Side-chain changes in a minibinder against a Microvirga DNA polymerase

The surface this binder covers on the Microvirga DNA-directed DNA polymerase has two parts: an extended segment near the C-terminus that offers backbone hydrogen bonds, and a neighboring patch of helices and loops that mixes hydrophobic and charged side chains. All structures and binding effects described here are computed predictions, not experimental measurements.

Target sequence: MPASDPQNQTVERFWIADTETTGLSVEDGDRIIELGAVEVVNRVRTGRTFHSYINPEGRRISYGSFEAHGIHDTVVQDAPLFGEVYPRFCRMVGDAPLVIHNAPFDVGFINDACRRDGLPPLPNPIINSIDTASLIWPGRTVNLDAVAGRLGLFDPERAKKHDAIRDCTLLADVWIRMLALRENPQSQNDLFAGPQPSNMTSPAVAVRGWSTKLL

Starting binder, 72 residues: QKWLPVDVVFKLDDLNKPGAILKVTIEGKTYDATLLNAKIEDGKVYILAEAEIDGKLKTLFIEFDIKDIEVI

This is the structural model for those sequences.
């Protein structure tokens, strides 16, 4: 007997995707300026990735968006147009489900760009990883850094330097962990996640630091 | 987003205990922040925590030089 029959095995394939934009609102004329993605097959990152900047066709990056992602107008003003980037993305990801953290935002920008180019909307199944995180941690913050922190995947470089593939890689690893938690709820036996007693002999310390993203 | 000055008070051993409470002072107001994670790298300490600020639950990313820690 063959060791396995391919028709008897289910291949689980995801592409983890992320975008950056000139601002927060398609309705205000903001546009997608970056598209990144990484592949996950059977709970393992394969090393296949996609990345491109996208020309916003004269739309300037808002100050608030620049503060969030660090992308200057000069980076994207000579980038390929959406109509040049999107077919390459579609060939890379095929029909795989797309996992996106806060997916309605990113999908909204992609689909607006498709509409402007006379293309049909993104056909892939869409998985909003915020929904999965909200089921695991109800009532808690569910931004990517908070979720990654709870999973032991905290990456302080994200807050300091934008890197689309690093961000997608972090979300991929977060997604893999969240799938495992949902499939094995007994492994969520983290009764130790609540407040911990202070060590009375441990020194108290004070420090001045900086905090970002409070707002 | 803007980096804001913060004062943090914590027990040294609590940085490896998710769920520990840190006292975080921002713009003259002090909050109880729940530790999510921390990392020490290249002489810096990075803290990820969660606190309720103005009725909204917020994630705080805090960075400081390890040499600036004072025992109190």

The binder's first and fifth strands and its tail run along target residues 202 to 214, while its third, fourth and fifth strands cover the patch from R140 to K160. Residues numbered above 72 always belong to the target, and lower numbers belong to the binder unless stated otherwise. Each trial is compared with the parent sequence, meaning the best design up to that point.

Trial 1 combines D13->S, I26->W and L48->W, and the predicted outcome is a strongly destabilized complex. In the parent, D13 contacts target S202, I26 only grazes L214, and L48 on the fourth strand rests against D145 and F154. The variant cannot be placed reliably, so crowding by tryptophan at 48 is only a plausible explanation.

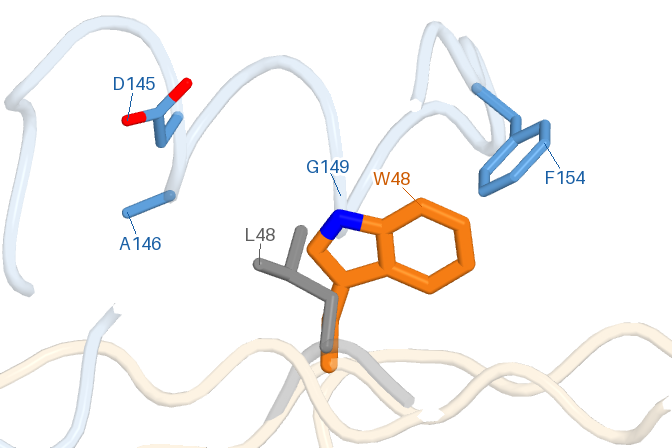
L48->W beside target D145, A146, G149 and F154, with the old side chain gray, the new one orange and target residues blue. Each close-up shows one of several predicted models, with close polar atoms joined by dashes; the text follows the consensus of the predictions, so the two can differ.

In trial 2, modeling suggests that with I62->M, E70->K and I72->V the binder gains affinity. On the fifth strand, methionine settles against target S211, which isoleucine hardly reaches, and neighboring F61 and E63 gain contacts with K160. The tail positions keep their backbone bonds to A206 and A204. Methionine's flexibility may help, but its effect is not isolated. All three substitutions carry forward.

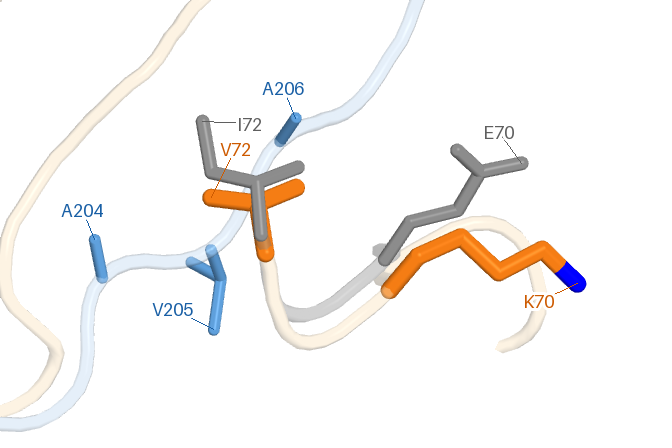
I72->V and E70->K along target A204, V205 and A206.

With V8->A, K58->S and I69->L in trial 3, the binder appears in the model to bind more tightly. Position 8 keeps its backbone bond to target V207, position 58 trades L215 for K213, and loop residue 69 still lies against V205 and V207. F10 now reaches V207 too, suggesting that this hydrophobic cluster fits together better. This becomes the parent sequence.

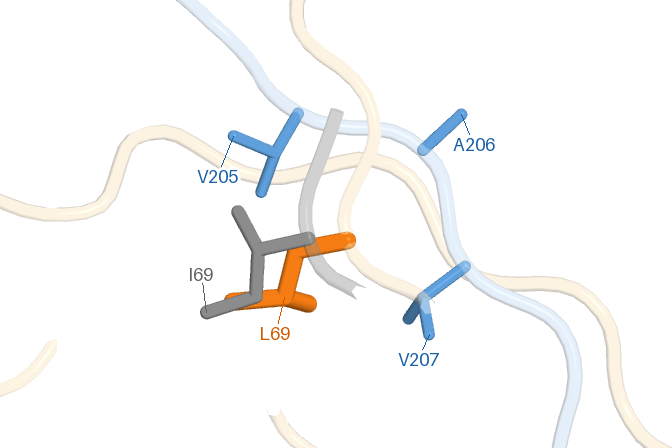
I69->L next to target V205, A206 and V207.

Trial 4, with L4->M, V6->Q and A38->Y, is predicted to be very detrimental to binding. Position 4 loses its backbone bond to target S211. Glutamine at 6 gives up valine's backbone bond to G209 and its close fit against G209 through S211, while residue 38 remains marginal to F154. The first strand seems to loosen, perhaps for want of a compact, strand-favoring valine.

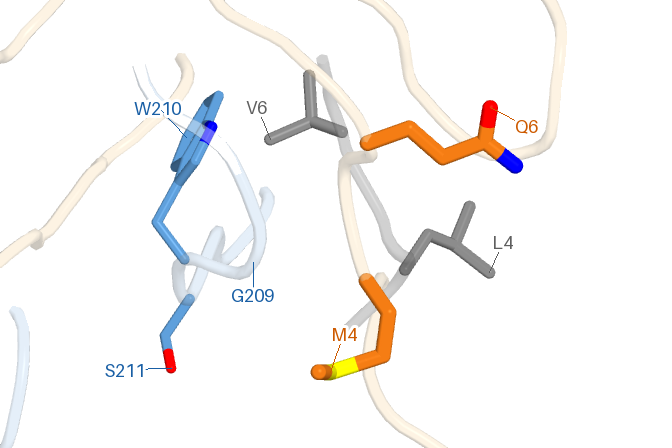
V6->Q and L4->M beside target G209, W210 and S211.

When Q1->V, L48->H and E63->D are introduced in trial 5, the predicted complex is much weaker. In the parent, Q1 only brushes the target, L48 covers D145 and F154, and E63 pairs with the W210 backbone. No dependable structure emerges, though a polar histidine could be a poor partner for F154, and aspartate generally suits strands less well than glutamate.

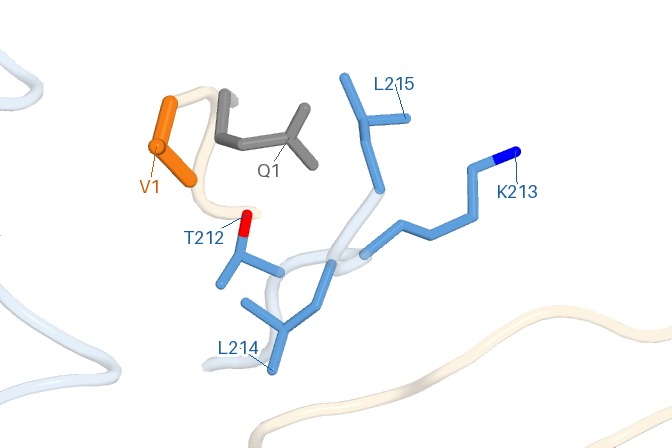
Q1->V near target T212 through L215, with the variant laid onto the parent's pose.

Trial 6 makes K2->Q and L4->K, and the computed outcome is a more stable complex. Both positions keep their backbone hydrogen bonds, to target T212 and S211 respectively, and distant L36 adds a contact with R150. The local contacts do not explain the gain. Both substitutions join the parent sequence.

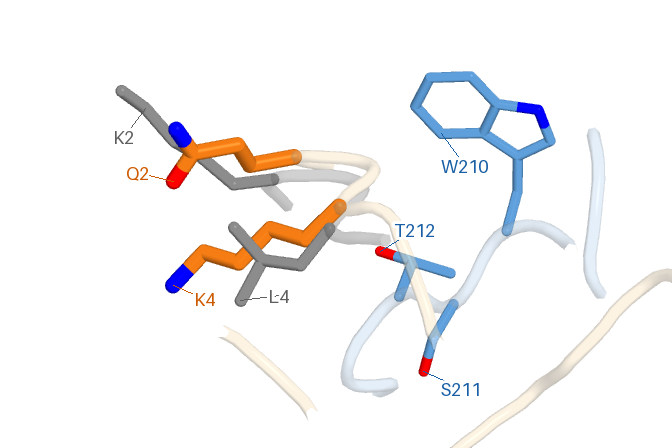
L4->K and K2->Q alongside target W210, S211 and T212.

For trial 7, modeling suggests that with V6->Y and D7->Q the binder loses a great deal of affinity. Tyrosine keeps the backbone bond to target G209 but loses valine's contact with W210. Glutamine still touches R208 but, being neutral, cannot replace aspartate's salt bridge. Either first-strand change could be responsible.

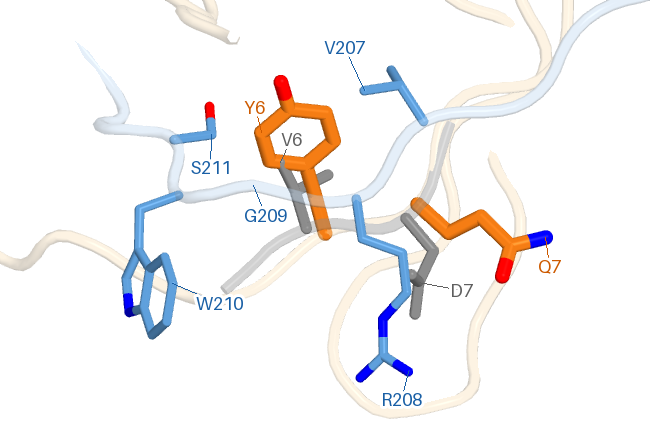
V6->Y and D7->Q along target V207 through S211.

With K39->T, F64->Y and K70->G in trial 8, the binder is predicted to bind far less tightly. The parent's K39 hydrogen-bonds to the target F154 backbone, F64 lies over V207 through G209, and K70 pairs with A206. The variant's placement is too uncertain to interpret. A shorter reach at 39, an extra hydroxyl at 64 and a floppier tail are all candidate causes.

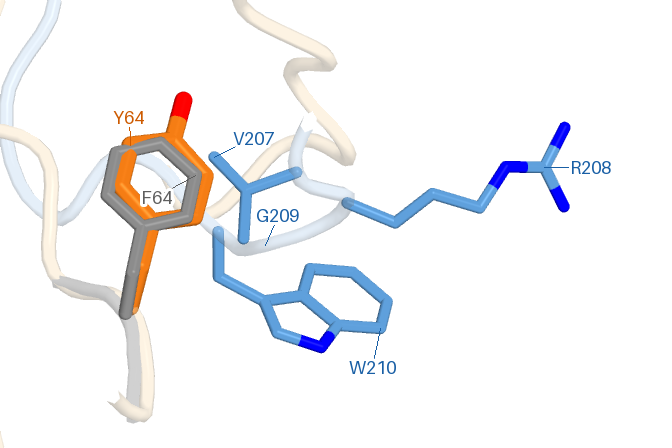
F64->Y beside target V207 through W210.

Trial 9, with K11->P, S58->K and F61->L, is expected to be detrimental to binding. On the fifth strand, F61 spans both parts of the target surface, touching F154, P156, A159, K160, T212 and L214. Leucine keeps the backbone bond to T212 but nestles only against F154 and L214, so it probably underfills the site. Proline also shifts position 11 from A204 to N199, while position 58 stays peripheral.

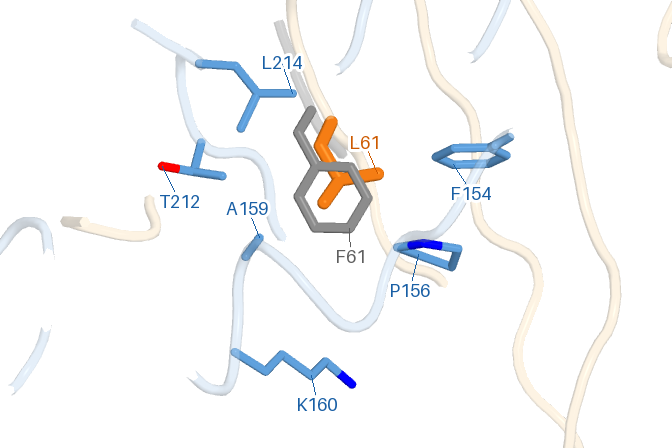
F61->L among target F154, P156, A159, K160, T212 and L214.

When Q2->E and W3->T are introduced in trial 10, the modeled complex is about as tight as before. Position 2 loses its hydrogen bond to target T212. Threonine covers less than tryptophan, but stays against W210 and makes its own hydrogen bond to T212, which may compensate. The parent sequence is kept.

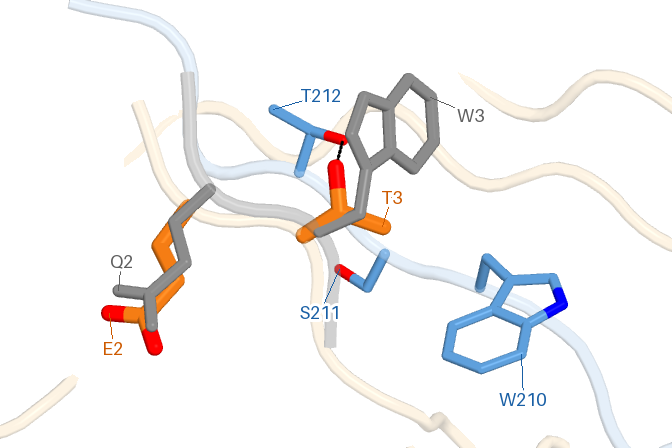
W3->T and Q2->E near target W210, S211 and T212.

Trial 11 brings D13->N, E50->R and F61->Y, and the predicted outcome is a severely destabilized complex. Asparagine preserves the contacts with target S202. On the fourth strand, however, E50's salt bridges to R140 and R150 and hydrogen bonds to T141 disappear. The binder shifts, leaving R50 near target R43 and E183, and Y61 against P125 and T212. Repulsion from R140 and R150 is a likely driver, although the tyrosine may contribute.

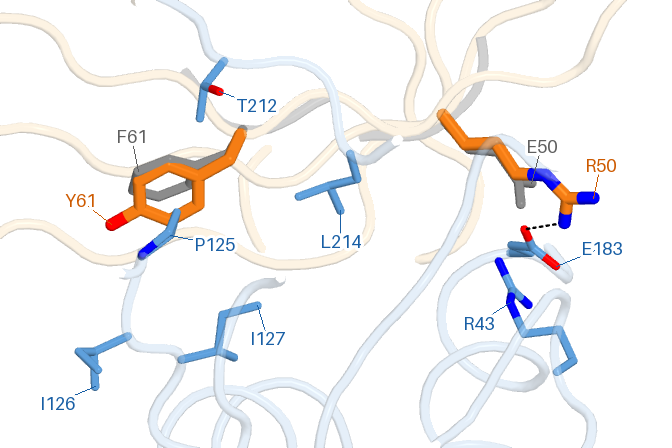
F61->Y and E50->R with target R43, P125, E183 and T212, the old binder laid onto the new pose.

In trial 12, modeling suggests that with K39->W and E63->L the binder loses much of its affinity. Tryptophan touches target G152 in place of lysine's grip on F154 and P156, and the binder changes position. Leucine at 63 keeps the backbone bond to W210 and adds contact with P156. A rigid indole may be unable to mimic lysine's slender chain and hydrogen-bonding tip.

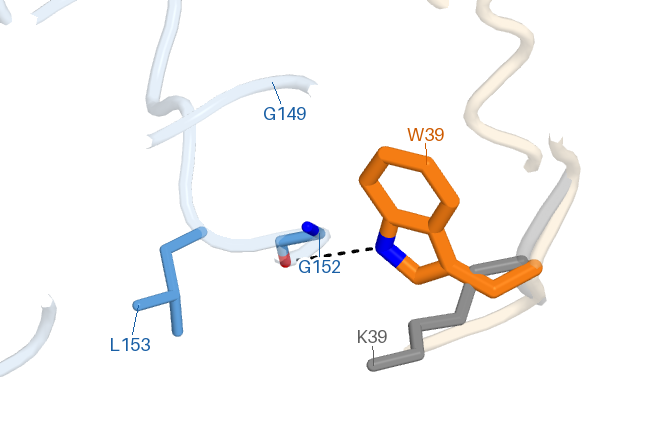
K39->W near target G149, G152 and L153, the old binder laid onto the new pose.

With A8->L, L36->Y and S58->F in trial 13, the binder appears in the model to bind much less tightly. In the parent, A8 pairs with target V207, third-strand L36 sits against A146 and R150, and S58 makes little contact. All three side chains grow, so crowding is possible, but there is no trustworthy structure to check.

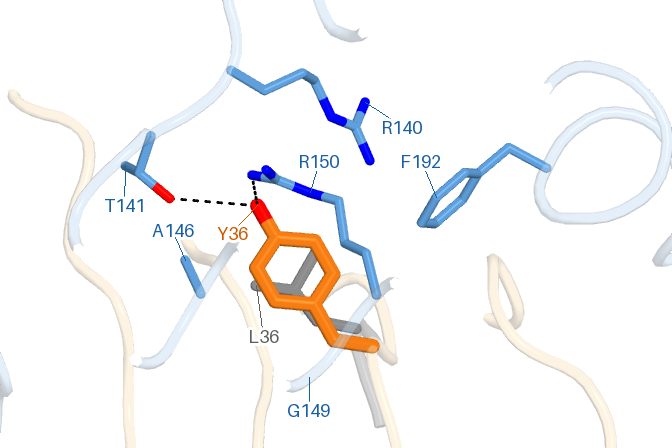
L36->Y beside target R140, T141, A146, G149 and R150.

Trial 14, with V6->M and F10->V, is predicted to be highly detrimental to binding. Both positions keep their backbone bonds. Methionine, though, touches target T212 instead of G209 through S211, and valine at 10 loses the ring's contacts with V205 and V207. Backbone pairing apparently needs well-fitted side chains to support it.

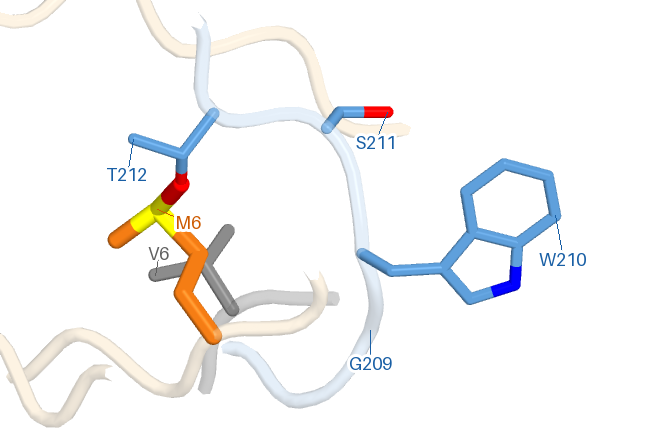
V6->M alongside target G209 through T212.

When V9->I and L48->T are introduced in trial 15, the computed complex is far weaker. Position 9 still rests on target A206. Threonine at 48 leaves D145 and F154 and hydrogen-bonds to the G149 backbone, while L36 loses A146. The new polar bond probably does not repay the lost nonpolar contact.

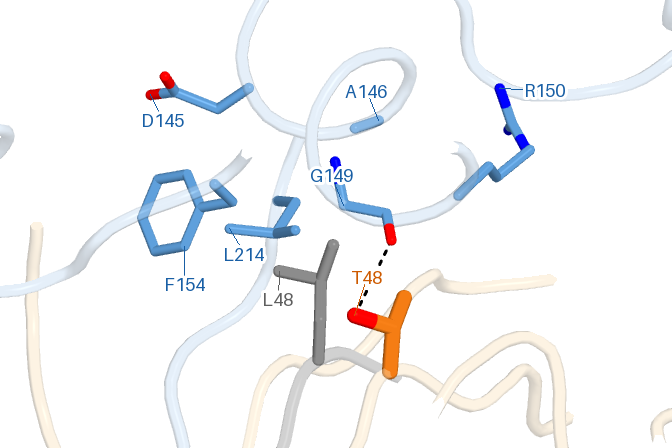
L48->T among target D145, A146, G149, R150 and F154.

Trial 16 combines N37->L, K39->Y and K70->A, and the predicted outcome is a much less stable complex. Leucine and tyrosine still touch target F154 and P156 respectively, but the third strand's hydrogen bonds to the G149 and F154 backbones are gone. Alanine keeps the pairing with A206, which makes those missing bonds the likelier cause.

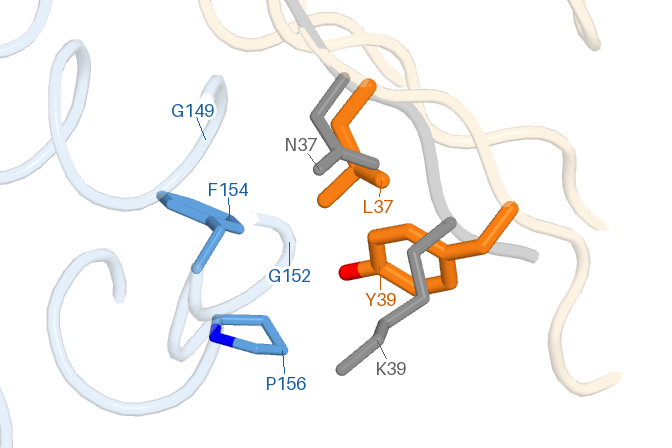
N37->L and K39->Y beside target G149, G152, F154 and P156.

The best design overall comes from trial 6 and is predicted to bind far better than the start, with a confidently modeled interface. It carries K2->Q, L4->K, V8->A, K58->S, I62->M, I69->L, E70->K and I72->V.

Final sequence: QQWKPVDAVFKLDDLNKPGAILKVTIEGKTYDATLLNAKIEDGKVYILAEAEIDGKLSTLFMEFDIKDLKVV

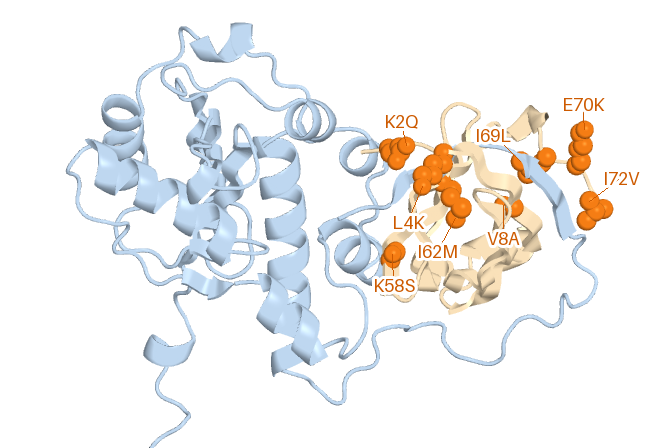
The whole final complex, with the target pale blue, the binder pale orange and side chains that differ from the start as orange spheres.

For this target, the predictions favor a binder that pairs its backbone with the C-terminal segment and supports that pairing with fitted side chains: compact valine at 6, an acid at 7 facing R208, and hydrophobic F10, F64 and L69 around V205 and V207. On the neighboring patch, they favor leucine at 48 and phenylalanine at 61 against F154, hydrogen-bond donors N37 and K39 reaching the target backbone, and an acid at 50 between R140 and R150. Positions 2 and 3 are more forgiving.

Because the substitutions come in groups, these individual preferences remain inferences. The predictions argue against longer or bulkier residues at 6, polar or oversized ones at 48, aromatics at 39 and a positive charge at 50, and they favor adjusting the surroundings while leaving those anchors in place.